# Substitutions in a nanobody directed at ribosomal protein uL24

The target is uL24, a protein of the large ribosomal subunit, from Dehalococcoides mccartyi.

Target sequence: MRLKKNDNVLVIAGKDKGKTGKVRYAYPRTDRVLVEGVNMIKRHSRAKGQAKQAGIIEREAPLHVSNLMLLCSKCNKPARIGSRELADGKSVRYCKSCNEVID

The binder is a 123-residue nanobody with this starting sequence: QVQLQESGGGLVQAGGSLRLSCTTSGRTLFTAAVSWFRQAPGEEREFVGAIHVYFGTTYYADSVKGRFTISRDNAKNTFYLQMNSLKTEDTAVYYCAARDGNYDRKGGDYDYWGQGTQVTVSS

The two are predicted to dock like this:
């Protein structure tokens, strides 16, 4: 998985197609991310199972990265992400559209 | 912040045409849509149409459908409103606005506005 926290993404498929948002959290093992304002679900708060307050909360649910493309801040386009190694052996990500490093 | 500047307004005879421009700068990468609104004196602001920045899909109010066309110049950060078959009721200040796809779920939507350009349609 090449998306990271704080990347900006465009939703390209599913119920939220066309929305944009910032990645809040990444789950590399399942190839899912939380994106601000995207894939919102409602659930009833029931932590103690007793007195209800304003008990409905909204939160982002994990979204599979296949529904997303990076929005490159350098070229302002949805783009695929590549990887390359620097001279010191560190890996960096780059935008496949403009070839700029995005880390 | 997104910054917006309209241009191209003016006086035109009914039945005529006019093209408005909206130039965007700043954080336009994260704006999912650019919209056009208009406001006549003493009236509420009225949605005219919108374009999705990344998909190019357009939407129009019924009052302008078939007469107005929204487009984008990909080589420039510029969006256009082509207004054809103008009527006197199209007289208004026209605004472009950016709608942020990153809604603040508790504080509402981001809407960035230009200062407006006057369109006057004479009979």
């Amino acid at each position: 998985m090449r998306l990271k926290k704080n990347d900006n993404v465009l939703v390209i498929a599913g119920k939220d197609k066309g929305k944009t948002g910032k990645v809040r959290y990444a789950y590399p093992r399942t190839d899912r991310v939380l994106v601000e304002g995207v894939n919102m679900i409602k659930r009833h708060s029931r932590a103690k199972g007793q007195a209800k307050q304003a008990g409905i909360i909204e939160r982002e649910a994990p979204l599979h990265v296949s529904n997303l493309m990076l929005l490159c801040s350098k070229c302002n386009k949805p783009a695929r992400i590549g990887s390359r190694e620097l001279a010191d052996g560190k890996s960096v990500r780059y935008c496949k559209s403009c070839n700029e490093v995005i880390d | 912040q997104v910054q917006l500047q309209e241009s191209g307004g003016g006086l035109v005879q009914a039945g005529g045409s006019l093209r408005l421009s909206c130039t965007t700068s700043g954080r336009t990468l994260f704006t999912a849509a650019v919209s056009w609104f208009r406001q006549a004196p003493g009236e509420e602001r009225e949605f005219v149409g919108a374009i999705h920045v990344y998909f190019g899909t357009t939407y129009y109010a019924d009052s302008v459908k078939g007469r107005f066309t929204i487009s984008r110049d990909n080589a420039k950060n510029t969006f256009y409103l082509q207004m054809n078959s103008l009527k006197t009721e199209d007289t208004a200040v026209y605004y472009c606005a950016a709608r942020d796809g990153n809604y603040d779920r508790k504080g509402g939507d981001y809407d960035y506005w230009g200062q407006g350009t006057q369109v006057t349609v004479s009979s």

Residues are numbered sequentially along each chain, not by an antibody scheme. The site on the target is built mostly from strands. It includes the nonpolar side chains of L10, L71 and P78, and a stretch from K17 to G21 whose backbone offers hydrogen bonds.

All structures and binding effects described here are computed, and none has been measured. Each variant is compared with the parent sequence, meaning the best design up to that point.

## F55T

In the binder's CDR2 loop, F55 rests against target L10, K17 and G18. True or false: with F55T, the binder no longer binds as well as the parent sequence.

Prediction: True, it is expected to bind far less well, and F55 stays. No reliable bound arrangement emerges. Threonine is probably too small and polar to cover the surface beneath the phenyl ring.

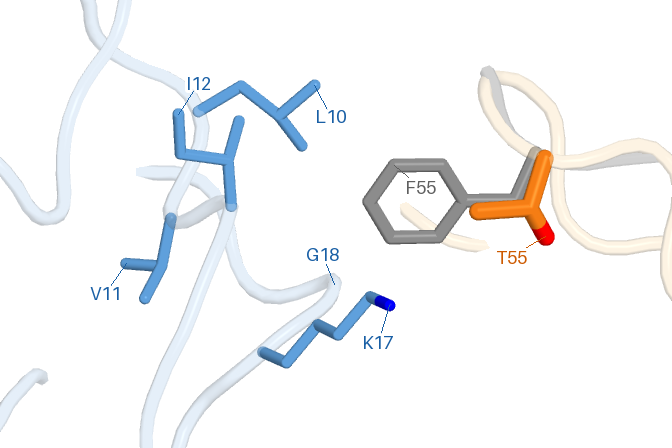
F55T is shown with the old side chain in gray, the new one in orange, and target L10, V11, I12, K17 and G18 in blue. Only one of the repeated predictions is pictured each time, with dashes for its possible hydrogen bonds; the discussion ignores those that don't recur across predictions.

## F30H

The binder's F30, in CDR1, contacts target N8 and L71, and its backbone hydrogen-bonds to T20. Is F30H harmful or helpful to the complex?

Prediction: Harmful to modelled binding, so the substitution is dropped. The variant cannot be placed on the target with confidence. Histidine keeps a ring but is more polar, which may suit this position poorly.

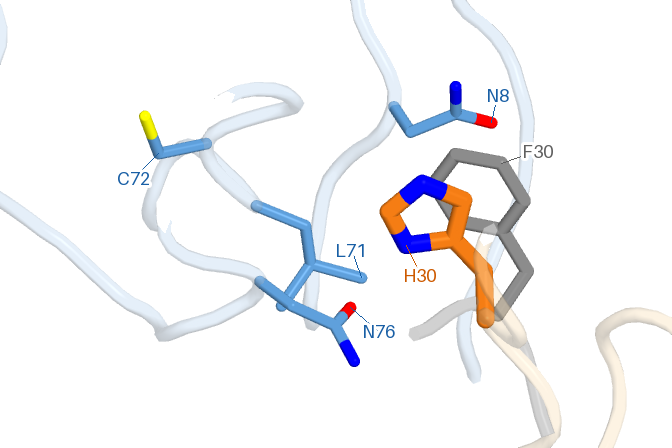
F30H is shown with target N8, L71, C72 and N76.

## T31I

T31, also in CDR1, makes no lasting contact with the target. What happens to binding when the binder carries T31I?

Prediction: Binding is expected to deteriorate, and T31 is retained. The variant's placement becomes uncertain, and the contacts do not explain why.

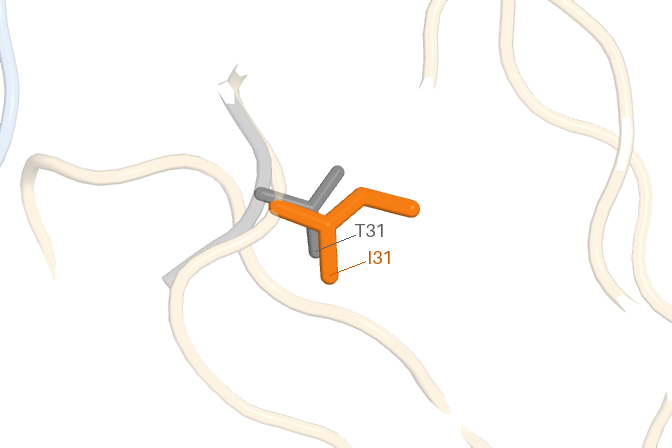
T31I is shown, with no target residue near enough to draw.

## D104S

The binder's D104, in CDR3, has no regular partner on the target. True or false: D104S leaves the binder less able to bind than the parent sequence.

Prediction: False; it is predicted to bind better, and D104S enters the parent sequence. Serine has no regular partner either. An indirect effect on the loop's shape or charge is possible, but the contacts offer no explanation.

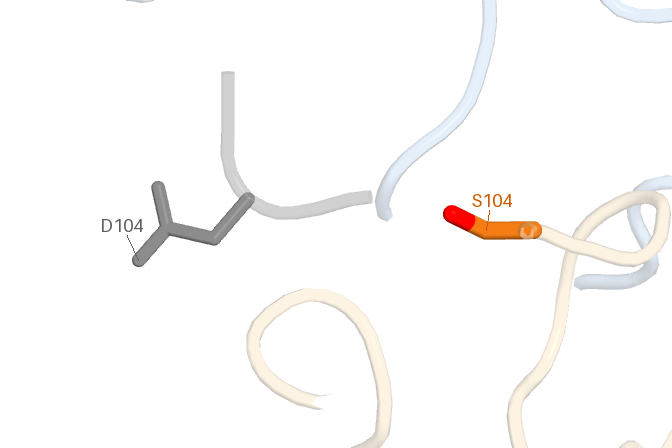
D104S is shown, with no target residue in drawing range.

## D100E

D100 in CDR3 only grazes target T20. Is D100E harmful or helpful to the complex?

Prediction: Neither; the computed effect is roughly neutral, and the substitution is not kept. E100 forms a hydrogen bond from its backbone to target T20, yet a longer side chain with the same charge brings no evident benefit.

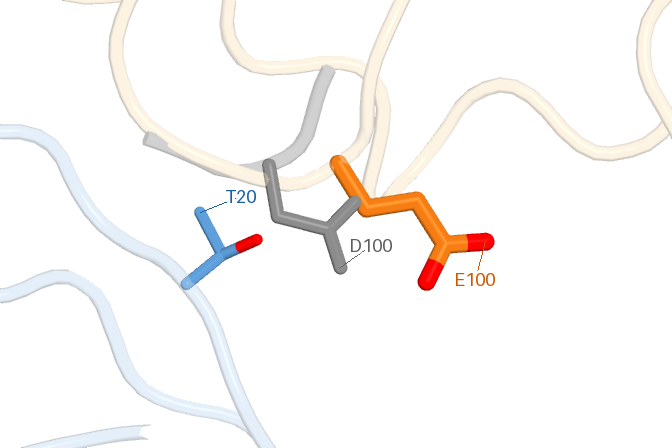
D100E is shown with target T20.

## F30L

In the current parent sequence, F30 of CDR1 lies against target N8, T20 and G21, with its backbone hydrogen-bonded to T20. What happens to binding with F30L?

Prediction: Modelled binding improves, and F30L is carried forward alongside D104S. Leucine keeps the same neighbors and the backbone bond. Given the histidine result, the position seems to prefer a nonpolar side chain, and flexible leucine may fit more easily than a rigid ring.

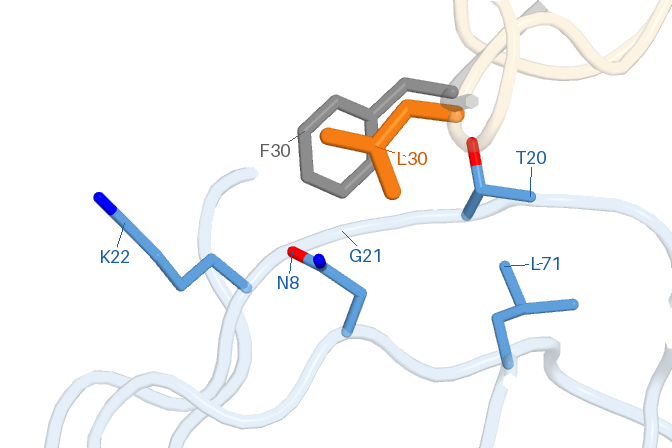
F30L is shown with target N8, T20, G21, K22 and L71.

## D100N

The binder's D100 still makes only glancing contact with target T20. True or false: with D100N, binding falls below that of the parent sequence.

Prediction: False; predicted binding improves, and D100N joins the parent sequence. N100 settles against target K19 and T20 and hydrogen-bonds to T20, including to its backbone. Asparagine's amide can donate hydrogen bonds, which a charged aspartate cannot, and this plausibly explains the gain.

CDR1 contacts change as well. Binder R27 gains a salt bridge to target E36, while binder L29 leaves target L71, C72 and S73 to lie against T20 and bond to it through its own backbone.

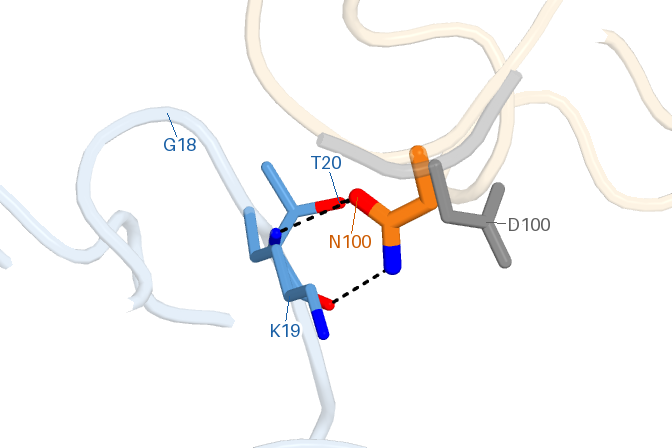
D100N is shown with target G18, K19 and T20.

## N102T

N102 in CDR3 brushes target K17 and G18. Is N102T harmful or helpful to the complex?

Prediction: Neither; modelled binding is about the same, and N102 stays. Threonine skims the same residues, suggesting that neither side chain contributes much at this edge of the interface.

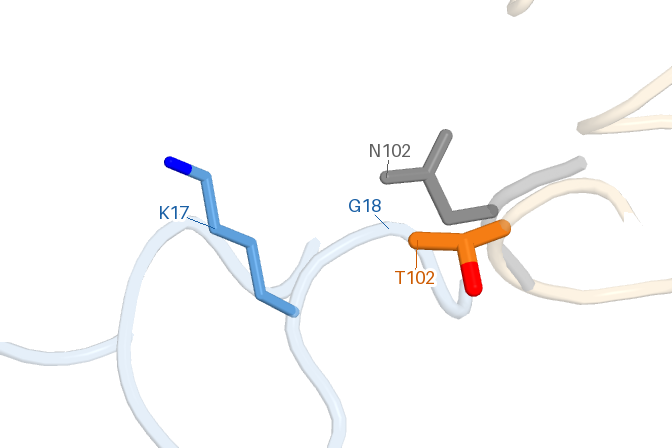
N102T is shown with target K17 and G18.

## H52T

H52 in CDR2 sits against target G18 and hydrogen-bonds to its backbone. What happens to binding when the binder carries H52T?

Prediction: Binding is expected to deteriorate sharply, so H52 is kept. T52 has no persistent target contact, and the binder shifts. Binder R27 loses its salt bridge to target E36. Binder L29 gives up target N8 and its bond to T20, meeting L71, S73 and N76 instead. Threonine is probably too short to reach G18, a contact that seems to help orient the binder.

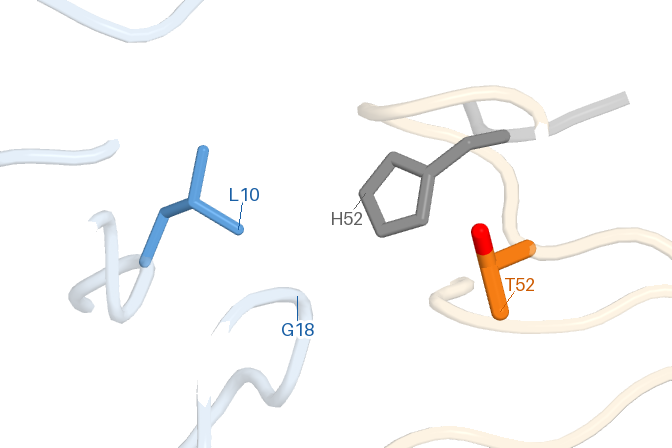
H52T is shown with target L10 and G18.

## N100Q

N100 in CDR3 contacts target K19 and T20, with hydrogen bonds to T20. True or false: with N100Q, the binder no longer binds as well as the parent sequence.

Prediction: False; it is predicted to bind about as well, and N100 remains. Glutamine still touches target T20 and hydrogen-bonds to its backbone, which suggests that either neutral amide serves. Binder L29 moves from target T20 back to L71, C72 and S73, and binder R27 loses its salt bridge to target E36. That bridge therefore appears dispensable here.

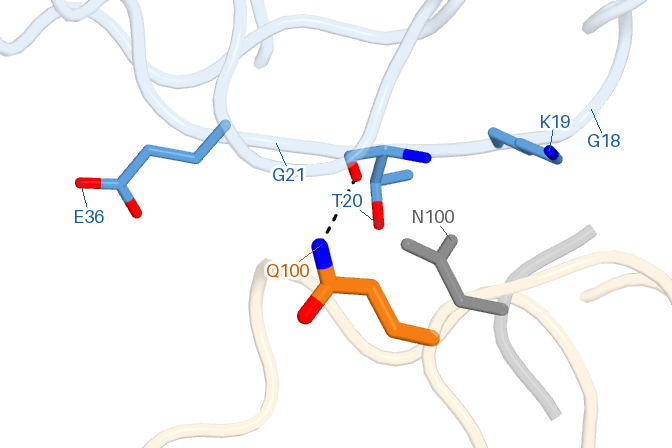
N100Q is shown with target G18, K19, T20, G21 and E36.

## A32H

A32 in CDR1 lies just within reach of target G18 and T20. Is A32H harmful or helpful to the complex?

Prediction: Very harmful to computed binding, and A32 is retained. The variant has no dependable bound position. Histidine probably crowds the target strand, since a light contact need not mean there is room to spare.

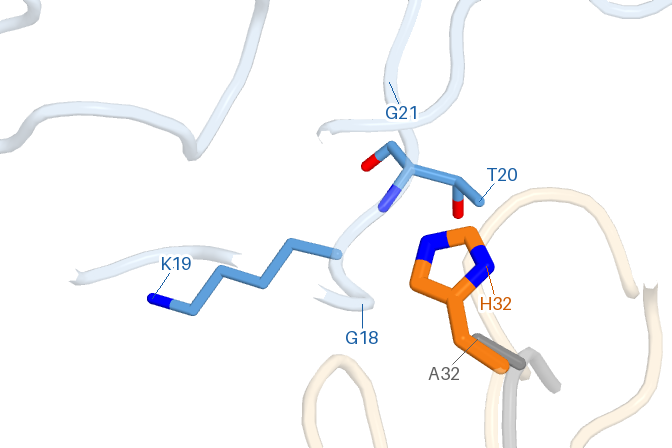
A32H is shown with target G18, K19, T20 and G21.

## Y54T

Y54 in CDR2 nestles among target L10, T20, L71 and P78. What happens to binding with Y54T?

Prediction: Modelled binding deteriorates greatly, and the parent sequence stands. How the variant sits on the target is unclear. A short polar side chain presumably cannot cover this largely nonpolar patch as tyrosine's ring does.

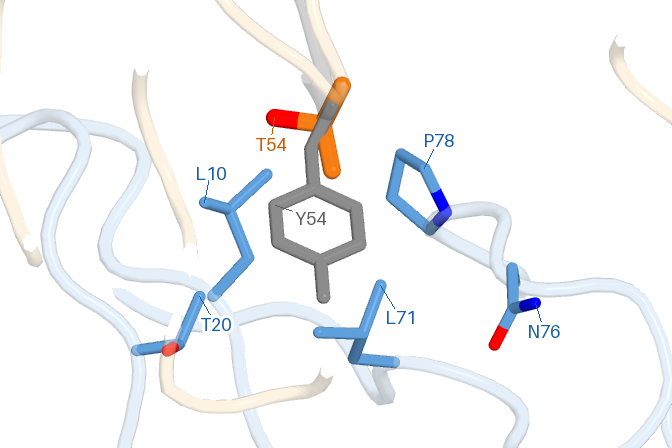
Y54T is shown with target L10, T20, L71, N76 and P78.

## Y54V

Valine is a nonpolar replacement for the same binder tyrosine, which touches target L10, T20, L71 and P78. True or false: the Y54V variant binds less well than the parent sequence.

Prediction: True, predicted binding is far weaker, and Y54 stays. Valine reaches target L10, L71 and P78 but not T20. Binder F55 also loses target I12, and binder N100 no longer rests against T20. Nonpolar character alone seems insufficient without the ring's size and shape.

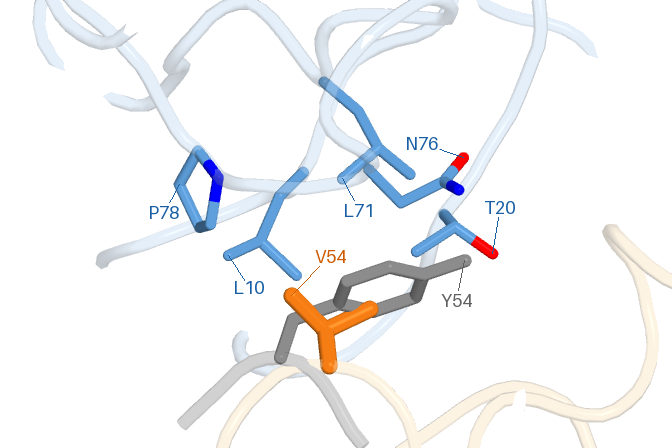
Y54V is shown with target L10, T20, L71, N76 and P78.

## F55W

F55 in CDR2 now contacts target L10, I12, K17 and G18. Is F55W harmful or helpful to the complex?

Prediction: Harmful to predicted binding, so F55 is kept. Tryptophan holds on to target L10, K17 and G18 but loses I12. Together with the larger loss for threonine, this suggests that the surface suits an aromatic ring, preferably one of phenylalanine's size.

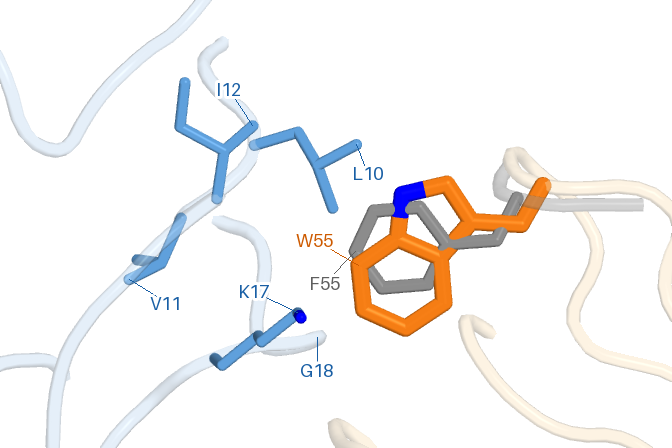
F55W is shown with target L10, V11, I12, K17 and G18.

## N100W

The binder's N100 lies along target K19 and T20 and hydrogen-bonds to the latter. What happens to binding when the binder carries N100W?

Prediction: Binding is expected to fall steeply, and N100 stays. No convincing complex emerges. Tryptophan is probably too bulky for this spot and unable to reproduce the hydrogen bonding of asparagine or glutamine.

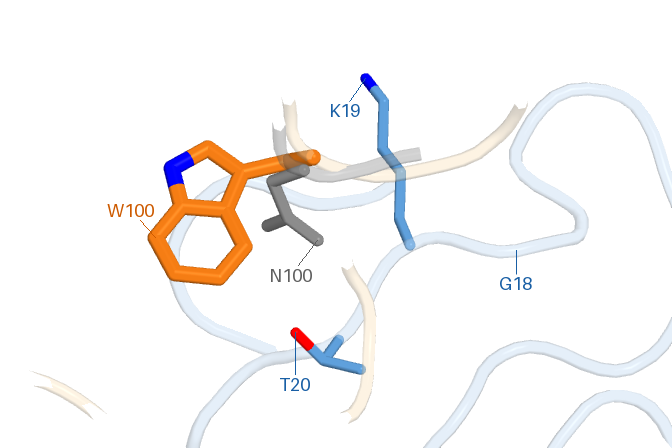
N100W is shown with target G18, K19 and T20.

## Y54A

The binder's Y54 spans target L10, T20, L71 and P78. True or false: with Y54A, the binder no longer matches the parent sequence in binding.

Prediction: True, computed binding is weaker, and Y54 is retained. Alanine touches only target L10. As with valine, binder F55 loses target I12 and binder N100 loses its packing against T20.

The penalty is smaller than for threonine or valine, which the contacts do not explain. All three lack the ring, and branching close to the backbone may add a further cost for those two.

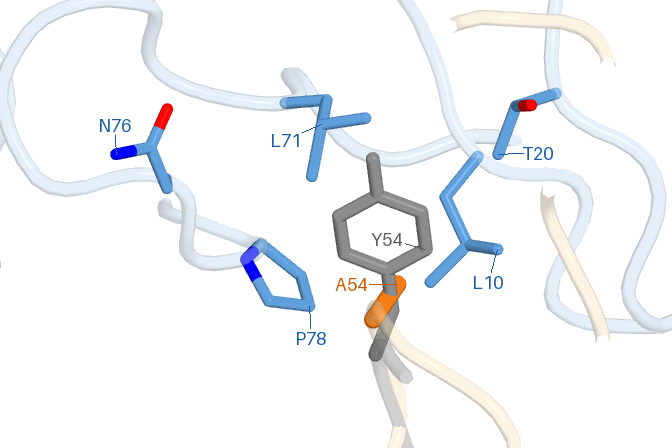
Y54A is shown with target L10, T20, L71, N76 and P78.

## L29W

L29 in CDR1 leans on target N8, T20 and G21, and its backbone hydrogen-bonds to T20. Is L29W harmful or helpful to the complex?

Prediction: Harmful to modelled binding, so L29 remains. Tryptophan keeps the backbone bond and the contact with target N8, but no longer fits closely against T20 and G21. Its broad ring may be unable to tuck in as leucine does.

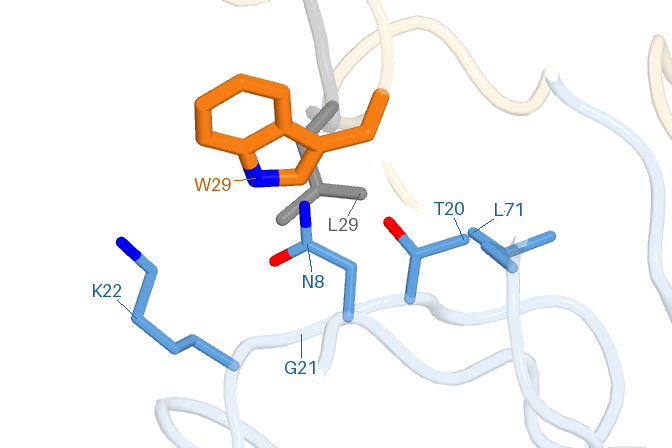
L29W is shown with target N8, T20, G21, K22 and L71.

## G107E

G107 in CDR3 has no sustained contact with the target. What happens to binding with G107E?

Prediction: Binding is expected to stay about level, and the substitution is not adopted. Glutamate finds no steady partner either, so it probably faces solvent.

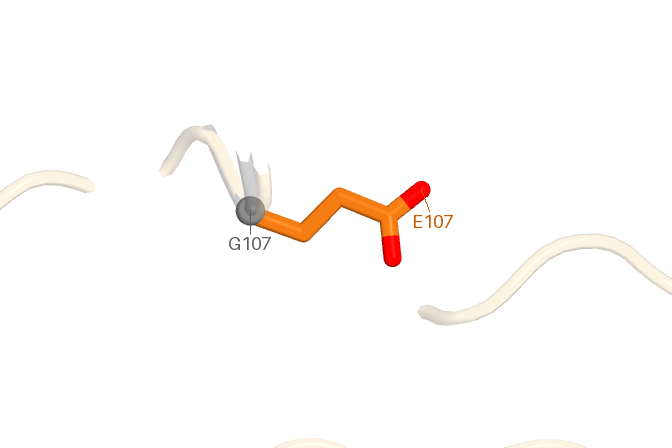
G107E is shown, with no target residue close enough to include.

## The design with F30L, D100N and D104S

The best design overall carries F30L, D100N and D104S. It is predicted to bind far better than the starting design, and its interface is modelled with confidence.

Final sequence: QVQLQESGGGLVQAGGSLRLSCTTSGRTLLTAAVSWFRQAPGEEREFVGAIHVYFGTTYYADSVKGRFTISRDNAKNTFYLQMNSLKTEDTAVYYCAARNGNYSRKGGDYDYWGQGTQVTVSS

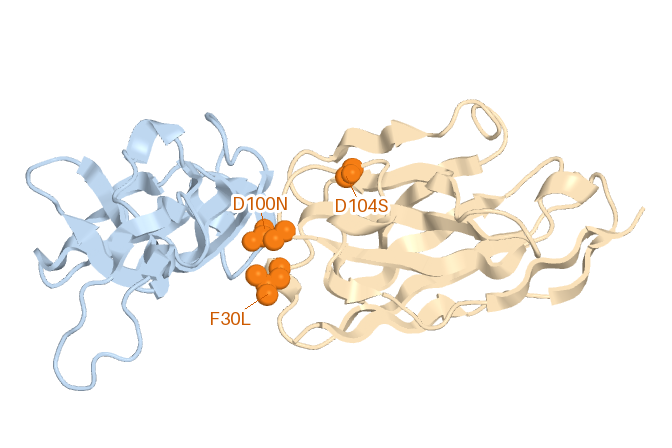
The whole final complex is shown with the target in pale blue, the binder in pale orange, and the side chains from F30L, D100N and D104S as orange spheres.

## What this target wants from a binder

The predictions favor an interface anchored by CDR2. Binder Y54 supplies an aromatic ring for target L10, T20, L71 and P78, and binder F55 supplies a phenyl ring for target L10, I12, K17 and G18. Binder H52 has the reach to hydrogen-bond with the backbone of target G18. In CDR3, position 100 does best as a neutral amide, asparagine or glutamine, that bonds to target T20.

In CDR1, the predictions favor leucine at 29 and 30, with L29 occupying the surface at target N8, T20 and G21 in the final complex. Binder R27 pairs with target E36 and framework N74 hydrogen-bonds to target N76, although no substitution tests either directly. Serine is favored over aspartate at binder position 104 for reasons the contacts leave open, while N102T and G107E make little difference.

The predictions argue against small replacements at binder positions 52, 54 and 55, tryptophan at 29, 55 or 100, histidine at 30 or 32, and isoleucine at 31.